# Shaping a minibinder against methionyl-tRNA formyltransferase

The target is methionyl-tRNA formyltransferase from Betaproteobacteria, the enzyme that formylates the methionine on initiator tRNA. The sequence used here may represent only one domain. Its binding site combines an N-terminal strand, the following loop and a largely hydrophobic helix face.

Target sequence: MKVIFAGTPDFAAAALKAVAAAGFEIPLVLTQPDRPKGRGMQLTAPPVKQAALELGLRVAQPENCATTPKPCKCSKRSRRT

Starting binder sequence: SNGNPPDETIMLPPVSALGRRLDAIEAAGEASRETFEAAFDEFVRRLRATAPSPEAARRIIRVIRPVFEADVRRRLAS

Predicted structure:
Amino acid sequence: MKVIFAGTPDFAAAALKAVAAAGFEIPLVLTQPDRPKGRGMQLTAPPVKQAALELGLRVAQPENCATTPKPCKCSKRSRRT
Amino acid sequence: SNGNPPDETIMLPPVSALGRRLDAIEAAGEASRETFEAAFDEFVRRLRATAPSPEAARRIIRVIRPVFEADVRRRLAS
């Protein structure tokens, strides 16, 4: 059974680790984009991204319409990855 | 056909929604076992609506409940 995991906050990161530890295959993890923390130019990965990278899982971070599976208003103007 | 996913994949957006709901309850000053459990019940309902089978949903719930219990315990300890 494959699990597509989506989440951002600390709770979801803990859940991701638990799902992985239970032996589910996780082909993709969806989370919010990295965000600036404070007023610097330093971007901070969401907790779920940090957990996913630690586990060696593939991460996708849709920049917009994260709740919309396909019809996204922003279209593919110049975005990739 | 649409809305009928294959049996081999389960989508877990409800876990993100649960996490956001727990944060919102706490921020509103309504943290209690009852309010957090209601949020977990909604997570279960949404998971069952999207899971490929009742067994798949049950397996995920079994994994998530200990995480939820630990998180609630932390939020209620001040």

The 78-residue binder pairs a strand with target Lys2 and Ile4 through backbone hydrogen bonds. Its first and third helices gather around target Phe11, and the third continues along the target helix to Phe24. All structures and binding effects described here come from computation rather than measurement. Each design mutates the running best, initially the starting binder.

## The paired strand and neighbouring helices

I10M/R59K leaves predicted binding about the same. Binder Met10 keeps the backbone hydrogen bonds to target Lys2 and Ile4 and the contact with Met1, but loses isoleucine's contact with Val3. Binder Lys59 lies against target Phe24 as arginine does, plausibly because both have long aliphatic stems. Neither mutation is kept.

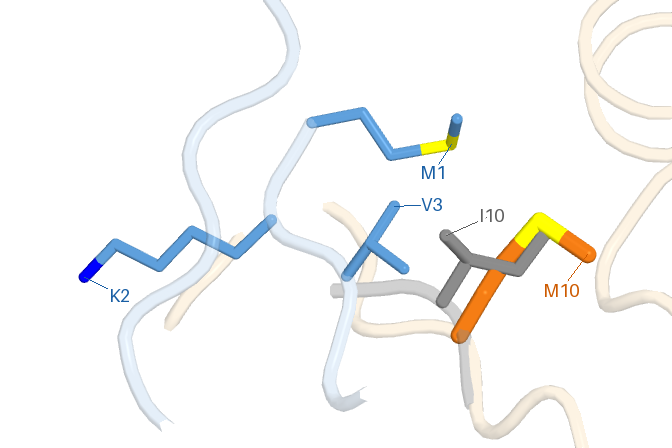
I10M beside target Met1, Lys2 and Val3, with the old side chain gray, the new one orange and target residues blue. Here and below, any dashes link polar atoms that lie close in one sampled model; some don't hold up in repeat predictions, and the text doesn't count them.

The predicted effect of M11D/P13D is neutral. Binder Met11 rests on target Ile4, whereas the shorter, charged Asp11 only grazes it. Binder Asp13, like the proline, hardly reaches target Ala6. These positions seem to tolerate charge, but the running best stays unchanged.

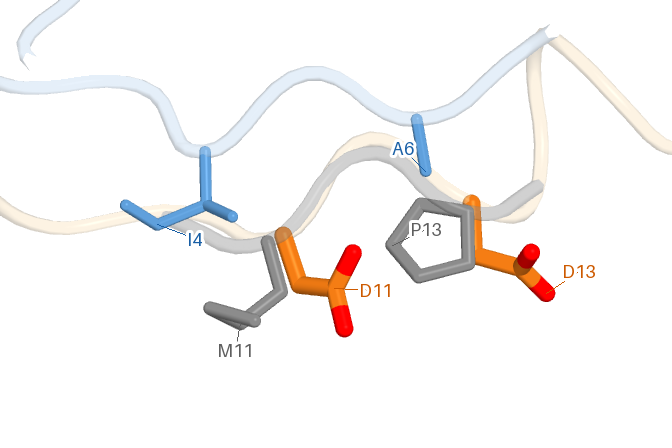
M11D/P13D with target Ile4 and Ala6.

V63D is predicted to weaken binding greatly. Binder Val63 sits in the third helix against target Ala18 and Val19, and with aspartate there the model finds no reliable arrangement of the complex. The likely cause is the cost of burying a carboxylate against nonpolar side chains. Valine stays.

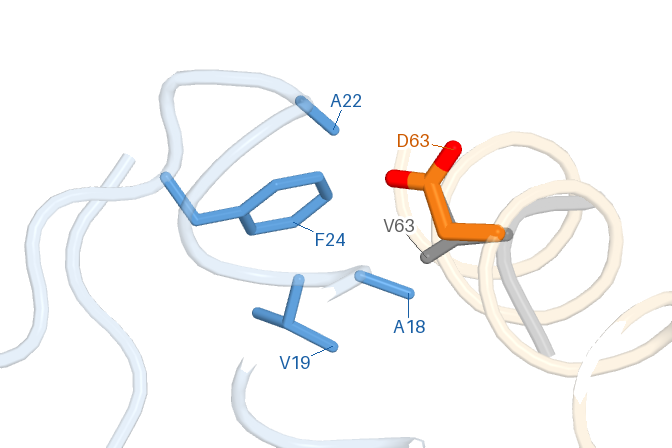
V63D with target Ala18, Val19, Ala22 and Phe24.

With P13V/F68Y, the binder is about as likely to bind as before, by the model. Unlike proline, binder Val13 has a backbone NH; it hydrogen bonds with target Ile4 and Ala6 and touches Val3 and Phe5. The strand pairing shifts, however, with binder Thr9 taking over from Ile10 in bonding to target Lys2, so gains and losses may cancel. Binder Tyr68 preserves the contact with target Phe11. The pair is set aside.

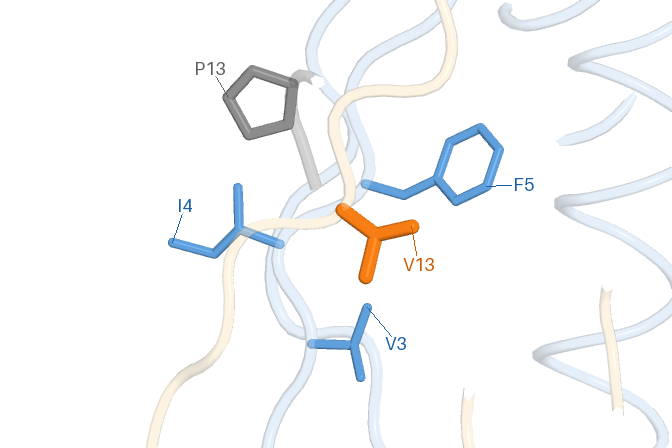
P13V with target Val3, Ile4 and Phe5, the old binder overlaid on the new pose.

I60L is expected neither to help nor to hurt. Leucine in the binder's third helix meets target Phe24 just as isoleucine does, consistent with their similar size and hydrophobicity. Binder Val63 adds a contact with target Ala22, but the starting binder remains the running best.

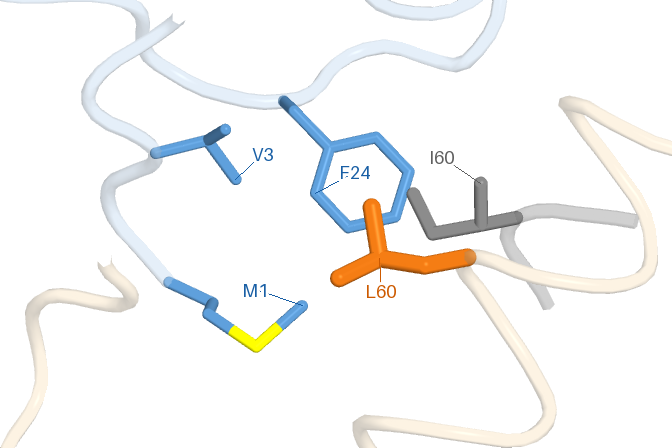
I60L with target Met1, Val3 and Phe24.

## The target loop and the helix beyond it

With S16D/I60M, the modelled interface improves. In the binder's first helix, Ser16 only brushes the target loop, while Asp16 rests on target Gly7 and hydrogen bonds to the backbone of Thr8. The long, flexible binder Met60 reaches target Val19 as well as Phe24. Either the polar contact or the broader hydrophobic packing could be responsible, and both mutations are carried forward.

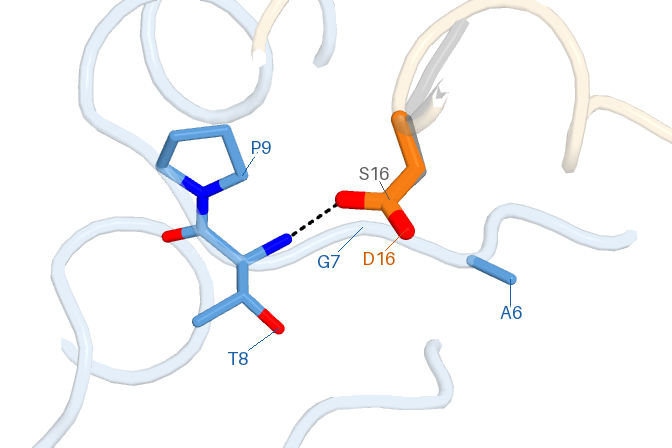
S16D with target Ala6, Gly7, Thr8 and Pro9.

V63I/V67W makes the design much less likely to bind, by the model. Binder Val63 fits against target Ala18, Val19, Ala22 and Phe24, and binder Val67 against target Phe11, Ala14 and Ala15. The mutated binder cannot be placed with confidence. Alanine-rich faces let helices approach closely, so extra bulk, particularly tryptophan, probably does not fit, although neither mutation is tested alone. Both are dropped.

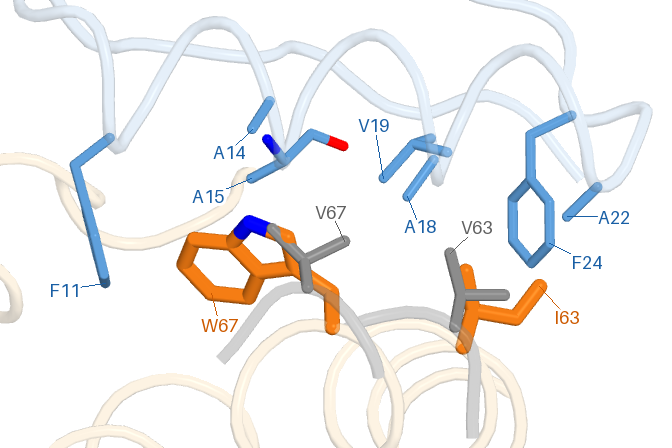
V63I/V67W with target Phe11, Ala14, Ala15, Ala18, Val19, Ala22 and Phe24.

P13R has a positive predicted effect. At the start of the binder's first helix, Pro13 only skims target Ile4 and Ala6, whereas Arg13 settles against Ala6. Next door, binder Leu12 gains a backbone hydrogen bond to target Ala6, extending the strand pairing. Removing proline may not be the whole explanation, since the designs with aspartate or valine here show no gain; arginine's long side chain may contribute. Arg13 joins the running best.

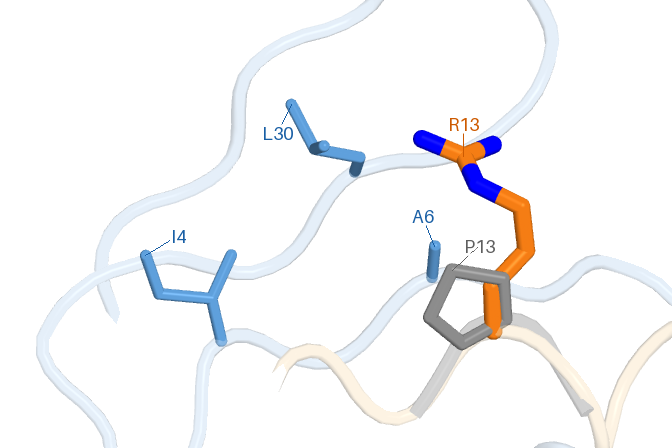
P13R with target Ile4, Ala6 and Leu30.

## Around target Phe11

The modelled interface deteriorates sharply with L22W/V67L. Binder Leu22 and Val67 both touch target Phe11, but Trp22 finds no lasting partner and Leu67 retains only target Ala14 and Ala15. Binder Leu18 also loses target Phe11, suggesting that the larger side chains disturb the cluster around that ring. The design is discarded.

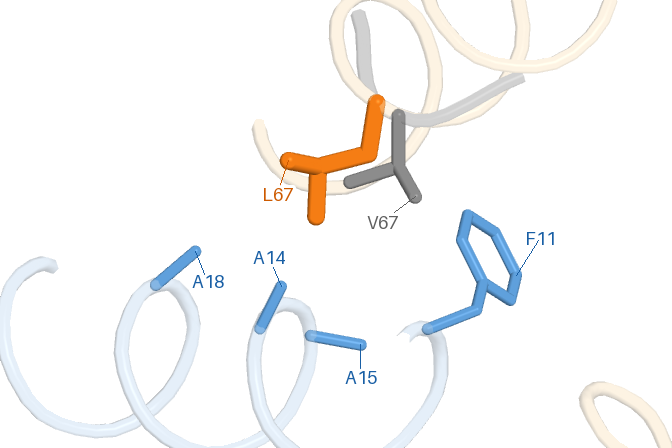
V67L with target Phe11, Ala14, Ala15 and Ala18, the old binder overlaid on the new pose.

L18Y/A56K is expected to hurt considerably. Binder Tyr18 still meets target Phe11, and binder Lys56 still meets target Met1. Elsewhere, binder Leu22 loses target Phe11 and binder Leu12 loses its hydrogen bond to target Ala6. Larger, more polar residues at these hydrophobic contacts may nudge the binder out of position. Neither is retained.

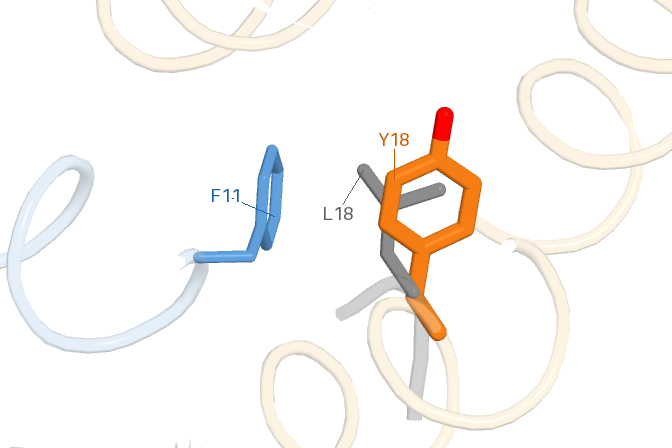
L18Y with target Phe11.

For D16S/D71S, the predicted effect is negative. Binder Ser16 maintains aspartate's contact with target Gly7 and its hydrogen bond to Thr8, while binder Ser71 remains against target Phe11. The contacts do not explain the decline, though removing two negative charges might matter. Both aspartates stay.

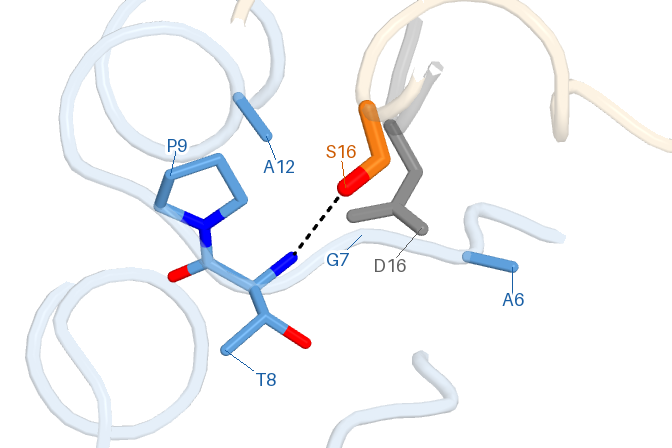
D16S with target Ala6, Gly7, Thr8, Pro9 and Ala12.

V15F/M60L is predicted to weaken binding substantially. Binder Val15 touches target Phe5, and phenylalanine additionally reaches target Ala15 and Val19. Binder Leu60 keeps target Phe24 and adds Val19, but binder Val67 loses target Ala15. Since leucine at position 60 is tolerated in the starting binder, the new ring wedging between the helices is the likelier cause. Additional contacts need not mean a better fit, and the pair is rejected.

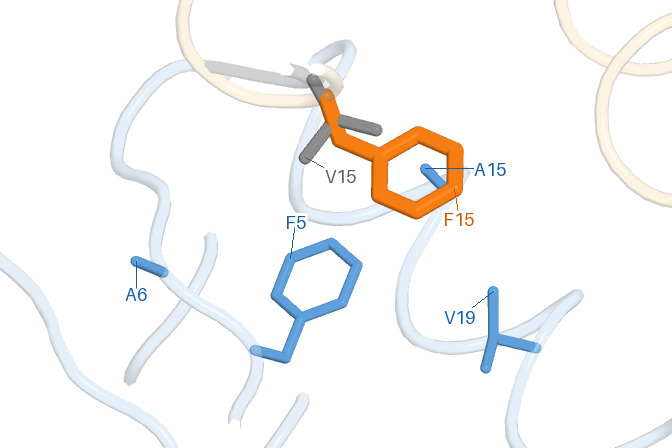
V15F with target Phe5, Ala6, Ala15 and Val19.

## Along the strand and its flanks

R13E/F68M leaves the design less likely to bind, by the model. Binder Glu13 has only a glancing contact with target Ala6, where arginine sits closely, and the hydrogen bond from binder Leu12 to that alanine disappears. Binder Met68 still touches target Phe11, though without an aromatic ring. Either loss could matter, and the running best is unchanged.

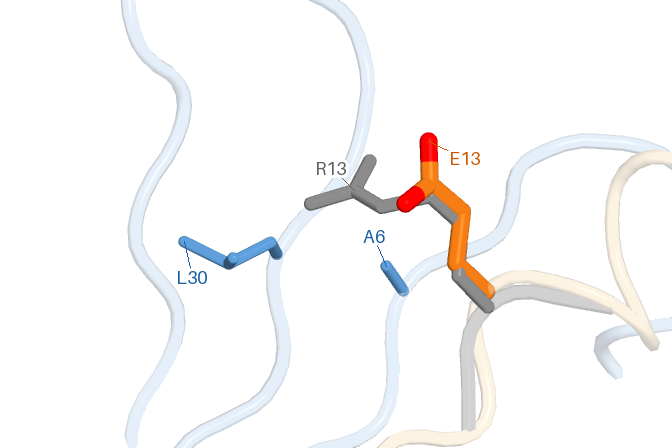
R13E with target Ala6 and Leu30.

I10L/M11Y is predicted to strengthen binding. Binder Leu10 preserves the strand's hydrogen bonds and the contact with target Met1 but gives up Val3. Binder Tyr11 replaces methionine against target Ile4, and binder Met60 regains target Val19. Tyrosine suits strands and offers a broad packing surface, which may help, but the contacts single out neither mutation. Both are carried forward.

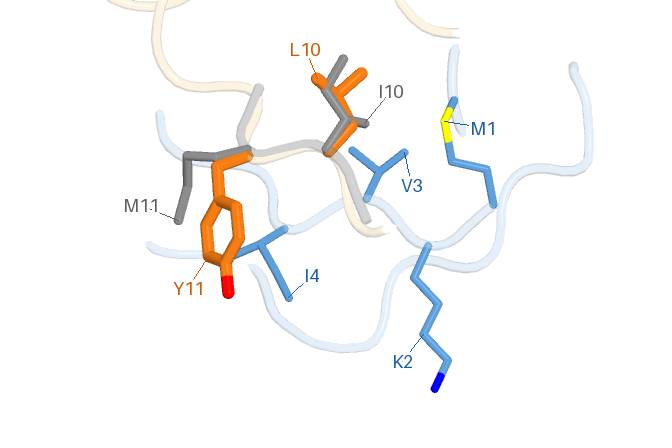
I10L/M11Y with target Met1, Lys2, Val3 and Ile4.

P6E/D7N is expected to help. In the loop preceding the binder's strand, neither Pro6 nor Asp7 holds a stable contact with the target. Afterwards, binder Glu6 just reaches target Lys2, and binder Asn7 remains free. Charge attraction or altered loop flexibility could contribute, but such sparse contact leaves the reason open. The pair enters the running best.

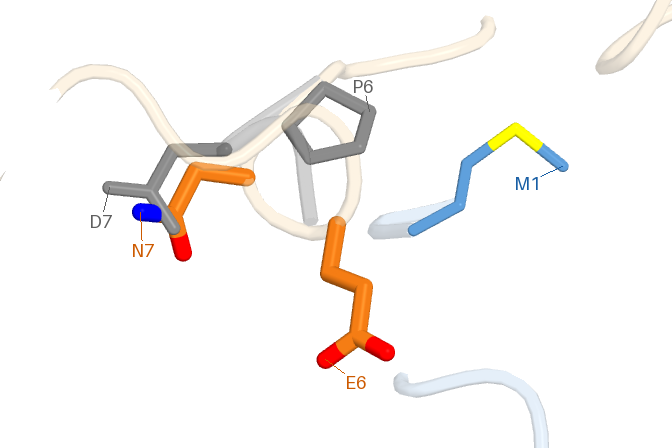
P6E/D7N with target Met1.

## Helix packing and loop contacts

With L22M/V67L, the modelled interface deteriorates. Binder Met22 keeps leucine's contact with target Phe11, while binder Leu67 holds target Phe11 and Ala15 and exchanges Ala14 for Ala18. Binder Val63 loses target Ala22 and Phe24, and binder Phe68 loses target Phe11. The longer residue at position 67 may push the third helix away, although this is not isolated from L22M. Neither mutation is kept.

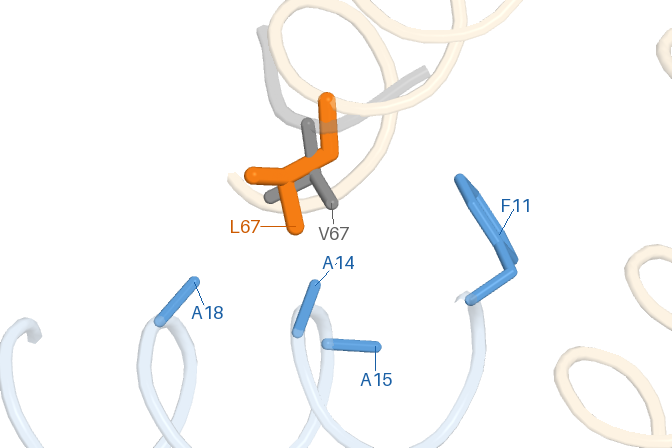
V67L with target Phe11, Ala14, Ala15 and Ala18.

E6S/D16S has a negative predicted effect. Binder Ser6 loses glutamate's faint contact with target Lys2, while binder Ser16 again preserves the contacts with target Gly7 and Thr8. Binder Arg13 slips off target Ala6, and binder Val15 trades target Ala15 for Phe11 and Ala12. As in D16S/D71S, two acidic groups vanish, so charge may play a part. The design is set aside.

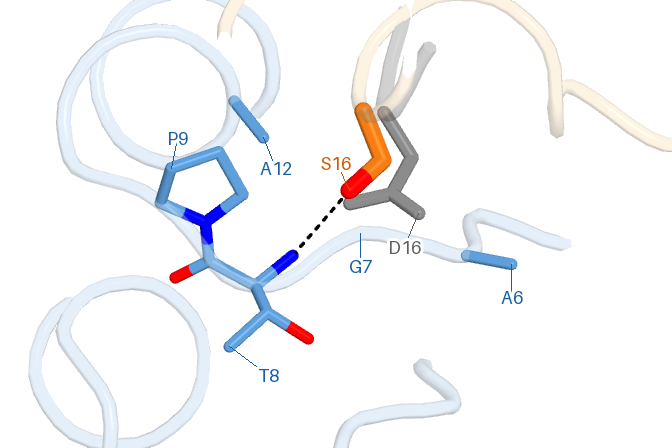
D16S beside target Ala6, Gly7, Thr8, Pro9 and Ala12.

## The whole interface

The overall best design carries P6E/D7N/I10L/M11Y/P13R/S16D/I60M. By the model, it is far more likely to bind than the starting binder, and its interface is predicted with confidence.

Final binder sequence: SNGNPENETLYLRPVDALGRRLDAIEAAGEASRETFEAAFDEFVRRLRATAPSPEAARRMIRVIRPVFEADVRRRLAS

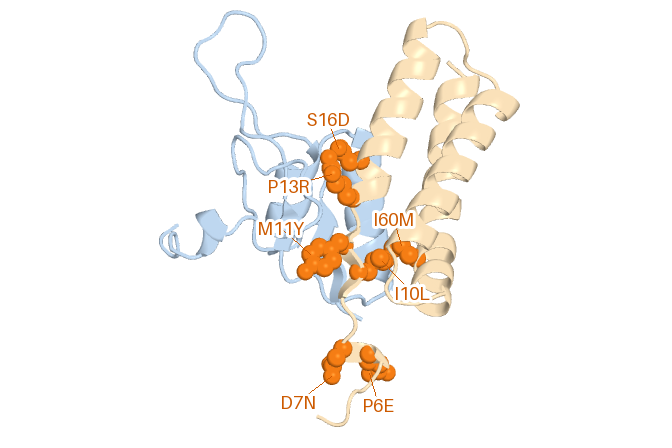
The final complex, with the target pale blue, the binder pale orange and side chains that differ from the start as orange spheres.

The predictions favor a binder strand that pairs with target Lys2, Ile4 and Ala6, with binder Leu10, Tyr11 and Leu12 providing hydrophobic cover. Arginine at binder position 13 is the only gain isolated by a single mutation. Acidic residues at binder positions 6 and 16 and methionine at 60 also appear in favored designs, though their support comes from paired mutations.

Against the target helix, the predictions favor compact, nonpolar side chains: valine at binder positions 15, 63 and 67, with binder Leu18, Leu22 and Phe68 enclosing target Phe11. They argue against burying an acidic group at binder position 63 and against adding bulk to this closely packed face, since every design that enlarges position 15, 18, 63 or 67 is predicted to bind less well.